# Substitutions in a minibinder against a Rho termination factor-like domain

The target is the Rho termination factor-like N-terminal domain-containing protein from Caudoviricetes.

Target sequence: MKSVLLKLTSAIVIAGSIAKAGEVVEVTELEAKNLLARGKGVLNDEQPADEVDLDLSKKTKDQLLEIADNLEIEGAAKMNKAQLIEAIEAADNGQEEETE

Starting binder sequence: SMLMRRLKRIRFYYRLLRVMAKYPQYEQYYTREFIRRVLNTYVNYPGPLSDREVEAVAMDMLEDYIAEKRAQQ

A model of the two together, with the target as the first chain:
């Protein structure tokens, strides 16, 4: 994970440009740690999961199993949460790299 | 116009002076270079800045400037 969304609580300068309080900014993990430590922002409620859909990672395993069942994913009951998320994302994109 | 940019810069300079007067403990860092960097940042912003925002930006840039100077010692 290389970027983090922060909601600013104070105006700051990012890459030479002013960003105002209330704005959501995308910064590196290091920048985010620095800004949080200085009290310049808070983690944004709608964090990107590094191109992974954040609402999948907020779901319980039971919810992910229900989604997987609706997508007809075999063996979902044996999968951990990370495996379920990966399988659901692959099925949602309509792609399985197994057509040979 | 060039005249409007000069007036904008002068107005921000007086606002920055008020911020610097509020924090005299950092006087050693209010160099020509620091002031120039802060004023350029204000002037390049396309919208209005409140007094609170002027102060917040100046203090954010001061933190970076102090860190820069301490790394050079």
């Amino acid at each position: 994970m290389k970027s983090v969304l922060l909601k600013l609580t104070s105006a700051i300068v990012i890459a030479g440009s002013i960003a105002k309080a209330g704005e959501v900014v995308e910064v590196t993990e290091l920048e985010a740690k620095n800004l949080l430590a200085r009290g310049k922002g808070v983690l944004n409620d709608e964090q990107p999961a590094d191109e992974v859909d954040l609402d999948l990672s907020k779901k319980t395993k039971d919810q992910l199993l229900e989604i997987a069942d609706n997508l007809e994913i075999e063996g979902a009951a044996k999968m951990n949460k990370a495996q379920l998320i990966e399988a659901i994302e692959a099925a949602d994109n309509g792609q399985e790299e197994e057509t040979e | 116009s060039m005249l409007m940019r000069r007036l904008k810069r002068i107005r921000f300079y007086y606002r920055l002076l008020r911020v610097m007067a509020k924090y005299p403990q950092y006087e050693q860092y209010y160099t020509r270079e620091f002031i120039r960097r802060v004023l350029n940042t204000y002037v390049n912003y396309p919208g209005p800045l409140s007094d609170r925002e002027v102060e917040a930006v100046a203090m954010d840039m001061l933190e970076d400037y102090i860190a820069e100077k301490r790394a050079q010692q």

Every structure and every change in binding described here is a computational prediction that no measurement has confirmed.

1. Is the variant with binder tyrosine 45 to arginine, glutamate 53 to arginine and alanine 56 to serine predicted to be the better binder? No, it is predicted to be worse, and the starting design remains the parent, the best design so far. In the parent, Tyr45 lies against target Ile18 and Lys20, Glu53 forms a salt bridge with that lysine, and Ala56 touches target Ala11. The variant cannot be placed reliably on the target. Two arginines near Lys20 may cause repulsion, although no substitution is tested alone.

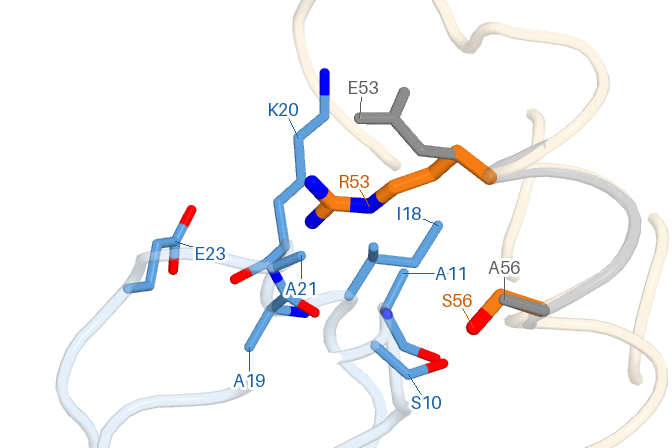
Glutamate 53 to arginine and alanine 56 to serine, overlaid on the parent's pose near target Ala11 and Lys20, with old side chains gray, new ones orange and target residues blue. Throughout, dashed lines are the polar contacts of just the one model drawn; the description keeps to bonds found in a majority of the models.

2. Is binding lost with tyrosine 42 to tryptophan, glutamate 63 to glutamine and aspartate 64 to leucine? Yes, predicted binding declines. The parent's Glu63, on helix 3, forms salt bridges with target Arg38 and Lys40, whereas its Tyr42 only grazes target Ile18 and its Asp64 makes no lasting contact. The variant's binding mode is uncertain, but removing two negative charges near a basic patch is a plausible cost.

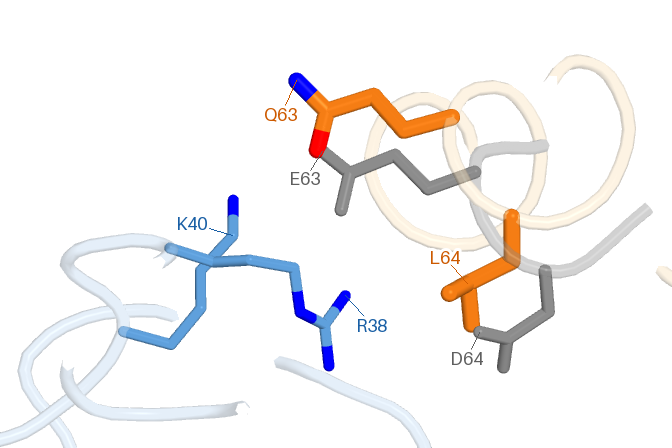
Glutamate 63 to glutamine and aspartate 64 to leucine, with target Arg38 and Lys40.

3. Does the serine 50 to threonine variant hold the target more tightly? Seemingly not; its modelled grip stays similar, and the parent is kept. Neither residue at this binder loop position steadily touches the target, so the added methyl group probably has little to act on.

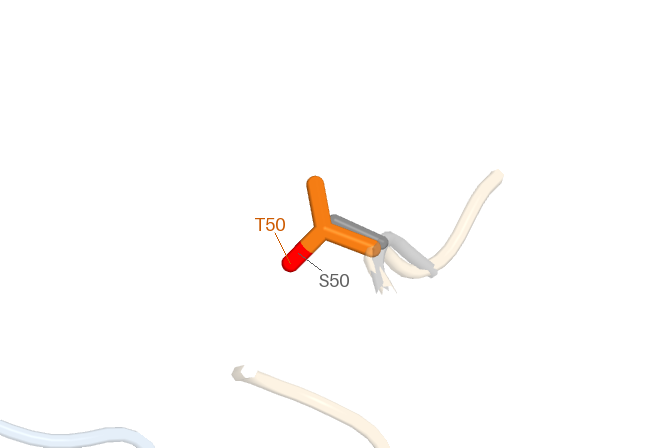
Serine 50 to threonine, with no target residue close enough to draw.

4. Is the version with valine 57 to leucine and aspartate 60 to proline a better binder than the parent? No, it is computed to be poorer. Binder Val57 rests against target Ala11 and Ile18. Binder Asp60 does three jobs on the target: it touches Ile12, hydrogen-bonds to the Val13 backbone and pairs with Arg38. No dependable complex emerges for the variant, perhaps because proline lacks the carboxylate and tends to disrupt a helix.

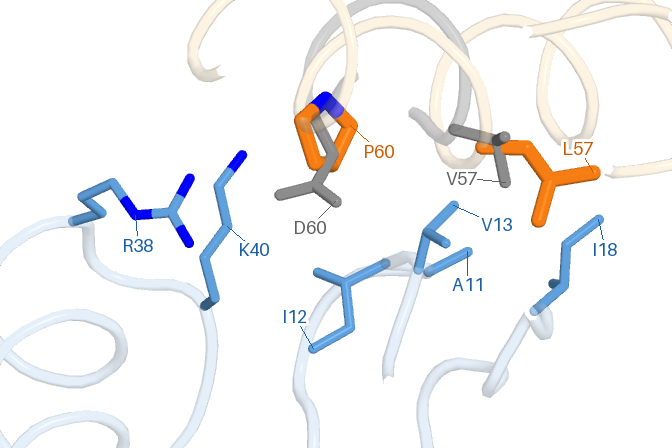
Valine 57 to leucine and aspartate 60 to proline, overlaid on the parent's pose near target Val13, Ile18 and Arg38.

5. Do aspartate 60 to leucine and methionine 61 to valine push affinity up or down? Down, by prediction. The new contacts cannot be assigned, but leucine cannot reproduce the polar bonds of binder Asp60, and valine may fall short of target Val13, which Met61 reaches. Since leucine suits a helix, the missing carboxylate is an explanation that would cover both this variant and the proline one.

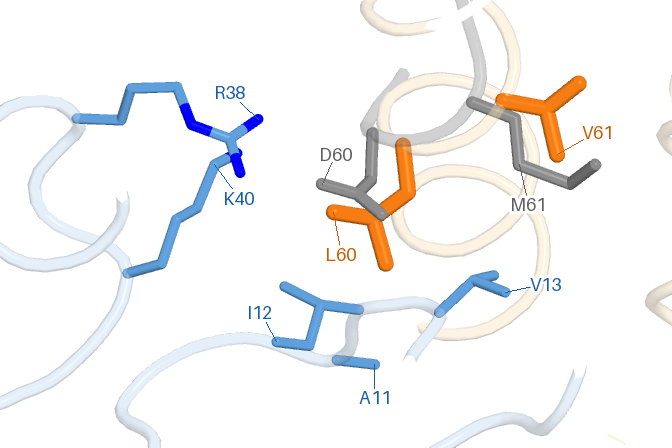
Aspartate 60 to leucine and methionine 61 to valine, overlaid on the parent's pose near target Ile12, Val13 and Arg38.

6. Is the variant with tyrosine 45 to leucine, glutamate 63 to lysine and aspartate 64 to glutamine predicted to bind better? No, it is predicted to bind worse. Its position on the target is unresolved. Lysine puts a positive charge where binder Glu63 pairs with target Arg38 and Lys40, so repulsion is a likely contributor, though losing the ring of binder Tyr45 may also matter.

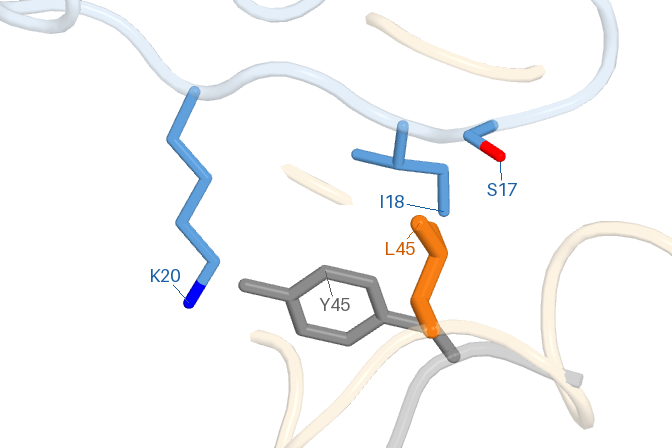
Tyrosine 45 to leucine, overlaid on the parent's pose near target Ile18 and Lys20.

7. Is binding lost with arginine 11 to tyrosine, tyrosine 45 to asparagine and alanine 58 to isoleucine? Yes, it is expected to decline. Of these binder residues, only Tyr45 steadily touches the target, at Ile18 and Lys20; Arg11 on helix 1 and Ala58 on helix 3 do not. With no trustworthy model of the new complex, lost packing cannot be told apart from an effect on the binder's own fold.

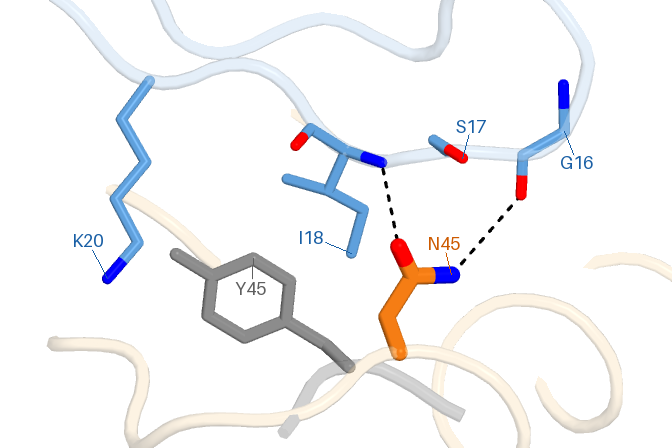
Tyrosine 45 to asparagine, with target Ile18 and Lys20.

8. Does the variant with tyrosine 45 to tryptophan, leucine 49 to valine and alanine 56 to threonine hold on more tightly? Seemingly not; its predicted grip loosens. The parent's loop residues Tyr45 and Leu49 both lean on target Ile18, and its Ala56 meets target Ala11. Enlarging one loop side chain while shortening the other may spoil that fit, but the variant's placement is too uncertain to tell.

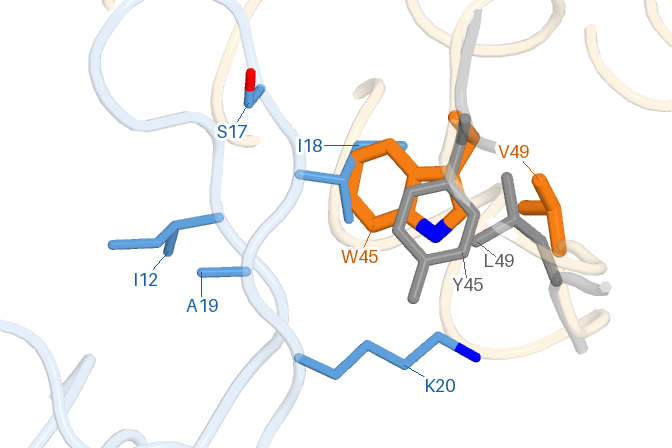
Tyrosine 45 to tryptophan and leucine 49 to valine, overlaid on the parent's pose near target Ile18 and Lys20.

9. Which way does affinity move with threonine 41 to tryptophan, aspartate 60 to isoleucine and glutamate 63 to glutamine? Computed affinity goes down. The variant settles into no clear binding mode. It lacks both acids that pair with target Arg38, a likely penalty, and tryptophan may also crowd the spot where binder Thr41, on helix 2, meets target Ile18.

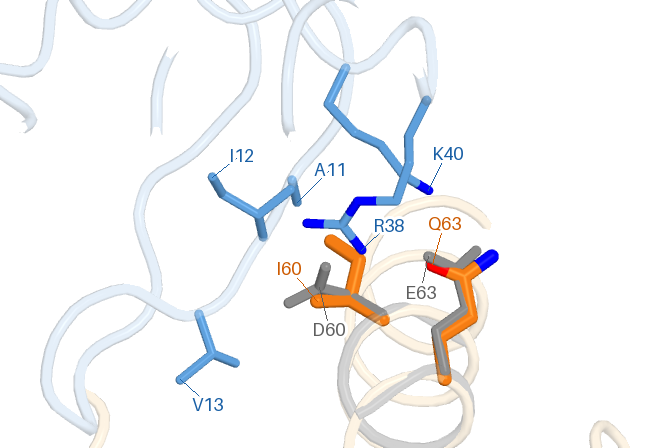
Aspartate 60 to isoleucine and glutamate 63 to glutamine, overlaid on the parent's pose near target Arg38 and Lys40.

10. Is the alanine 56 to glutamate version a better binder than the parent? Yes, it is predicted to be far better, and it becomes the parent. Binder Ala56 touches only target Ala11. Glu56 keeps that contact, extends to target Ser10 and hydrogen-bonds to the Ala11 backbone. This lone substitution accounts for the gain, probably because glutamate is long enough to carry a hydrogen-bond acceptor from helix 3 to the target loop.

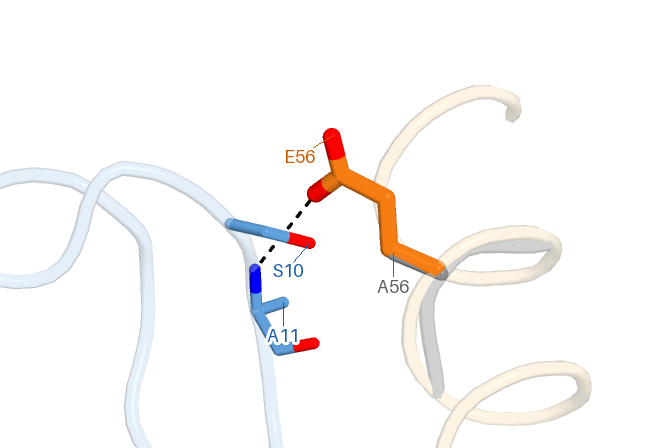
Alanine 56 to glutamate, with target Ser10 and Ala11.

11. Is the variant with tyrosine 26 to phenylalanine, threonine 41 to isoleucine and tyrosine 45 to asparagine predicted to bind better? Yes, it is, and all three substitutions carry forward. Binder Ile41 keeps threonine's contacts with target Val13 and Ile18 and adds Gly16. Binder Asn45 still meets target Ile18 but loses Lys20, while loop position 26 has no steady contact either way. A larger nonpolar side chain at 41 may suit this hydrophobic patch enough to outweigh the lost ring, though the effects are not separated.

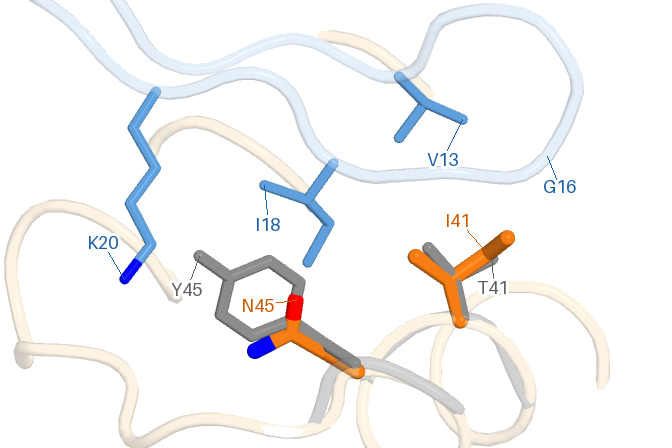
Threonine 41 to isoleucine and tyrosine 45 to asparagine, with target Val13, Gly16, Ile18 and Lys20.

12. Is binding lost with isoleucine 41 to valine, leucine 49 to phenylalanine and glutamate 53 to aspartate? Yes, predicted binding falls sharply, and the parent stays. Each substitution looks conservative, yet together they leave no convincing complex. Valine may cover less of target Val13, Gly16 and Ile18, phenylalanine may fit Ile18 less well than leucine, and aspartate may be too short to keep the salt bridge with target Lys20.

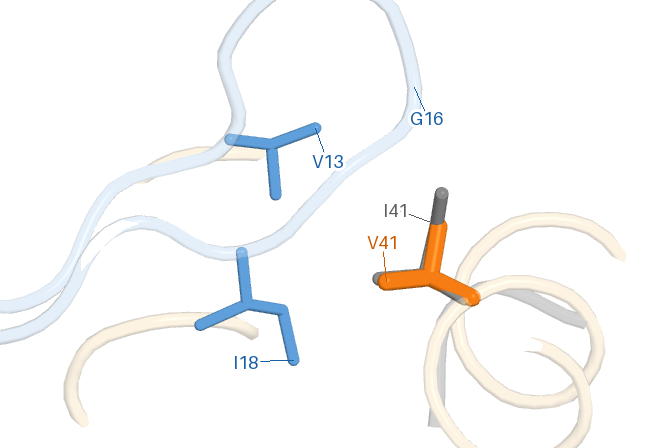
Isoleucine 41 to valine, overlaid on the parent's pose near target Val13, Gly16 and Ile18.

13. Does the variant with asparagine 45 to phenylalanine and aspartate 64 to glutamine hold the target more tightly? Seemingly yes; its modelled grip improves, and it becomes the parent. Binder Asn45 meets only target Ile18, whereas Phe45 also reaches Lys20. Binder Gln64 just brushes target Val13 and Arg38, where Asp64 brushes Arg38 alone. An aromatic ring lying against isoleucine and the hydrocarbon stem of lysine is the likelier source of the gain, but neither substitution is isolated.

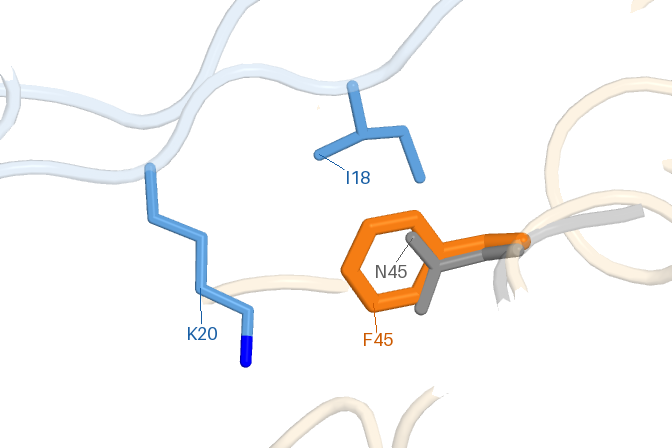
Asparagine 45 to phenylalanine, with target Ile18 and Lys20.

14. Is the alanine 58 to valine version a better binder than the parent? No, it is predicted to be far poorer and is dropped. Neither residue makes steady contact with the target, so the contacts do not explain the result. A branched side chain might disturb helix 3 or its packing within the binder, which would also fit the isoleucine in variant 7.

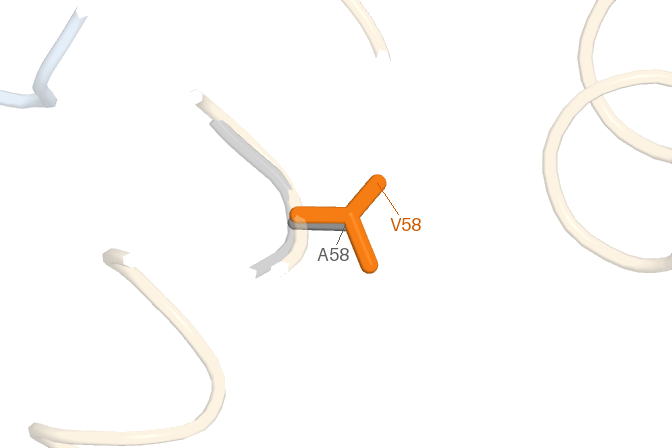
Alanine 58 to valine, with no target residue close enough to draw.

15. Do phenylalanine 45 to tryptophan, proline 48 to tryptophan and glutamate 56 to asparagine push affinity up or down? Down, according to the prediction. Binder Trp45 still meets target Ile18 and Lys20, and Trp48 keeps the backbone hydrogen bond that proline makes to Lys20. Binder Asn56 touches target Ala11 but loses both the hydrogen bond and the contact with Ser10. Those losses are the likeliest cause, and new contacts from binder Glu53 and Val57 to Ala11 apparently do not compensate.

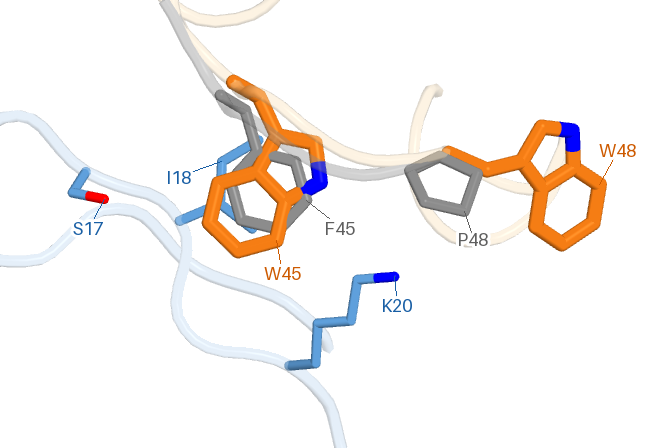
Phenylalanine 45 to tryptophan and proline 48 to tryptophan, with target Ile18 and Lys20.

16. Is the variant with glutamate 53 to lysine, glutamate 56 to aspartate and glutamate 63 to leucine predicted to be the better binder? No, it is predicted to be far worse. Its contacts cannot be determined, but all three substitutions could hurt. Lysine reverses the charge facing target Lys20, aspartate shortens the reach toward the target's Ala11 backbone, and leucine cannot form salt bridges with target Arg38 and Lys40.

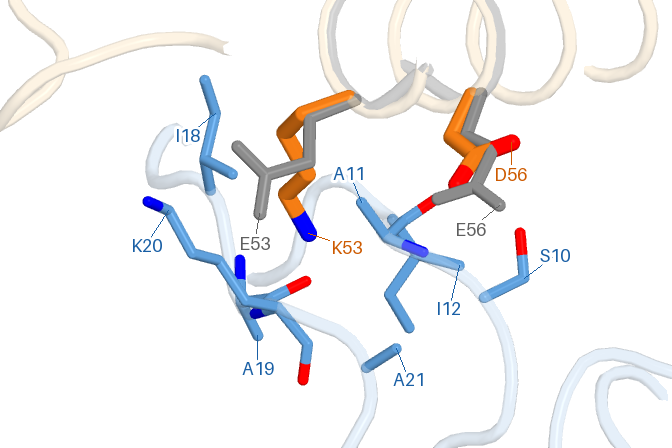
Glutamate 53 to lysine and glutamate 56 to aspartate, overlaid on the parent's pose near target Ser10, Ala11 and Lys20.

17. Is binding lost with phenylalanine 45 to tyrosine and arginine 70 to lysine? No, predicted binding is about the same, and the parent is kept. Both rings lie against target Ile18 and Lys20, which suggests that the hydroxyl matters little. Binder position 70, on helix 3, has no lasting target contact with either side chain.

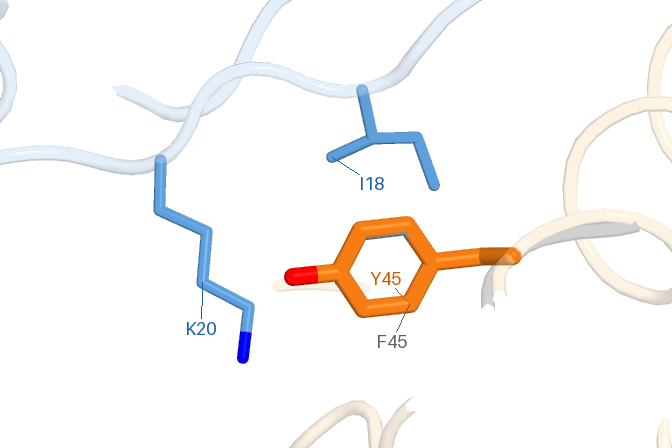
Phenylalanine 45 to tyrosine, with target Ile18 and Lys20.

The best design overall is variant 13, which has a confidently modelled interface and is predicted to bind far better than the starting design. It carries tyrosine 26 to phenylalanine, threonine 41 to isoleucine, tyrosine 45 to phenylalanine, alanine 56 to glutamate and aspartate 64 to glutamine.

Final binder sequence: SMLMRRLKRIRFYYRLLRVMAKYPQFEQYYTREFIRRVLNIYVNFPGPLSDREVEEVAMDMLEQYIAEKRAQQ

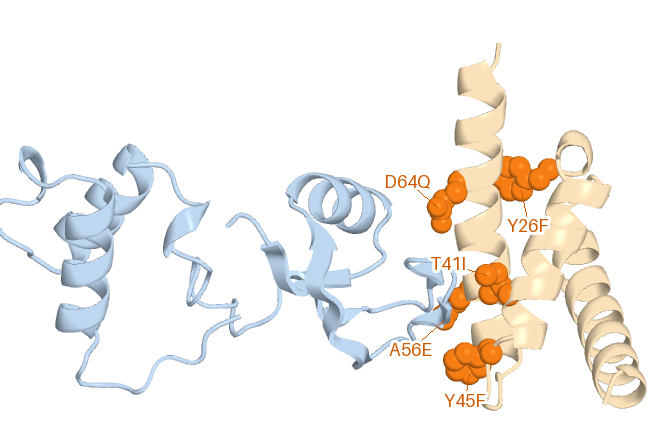
The final complex, with the target pale blue, the binder pale orange and side chains that differ from the start as orange spheres.

Against this target, the predictions favor a binder that covers the strand residues Val13 and Ile18 with nonpolar side chains. Binder Ile41, Leu49, Val57 and Met61 supply that cover, along with phenylalanine or tyrosine at 45, whose ring also reaches target Lys20. The binder backbone at 48 adds a hydrogen bond to the same lysine.

Around this patch, the predictions favor acids along helix 3. Binder Glu56, which bonds to the target's Ala11 backbone, has the clearest support. Glu53 pairs with target Lys20, Asp60 with target Arg38 and the Val13 backbone, and Glu63 with target Arg38 and Lys40. Every variant that shortens, neutralizes or reverses one of these acids fares worse, although always alongside other substitutions. The predictions therefore favor leaving them intact, keeping positive charge away from the target's basic residues, and avoiding branched replacements for binder Ala58, even though it makes no steady contact with the target.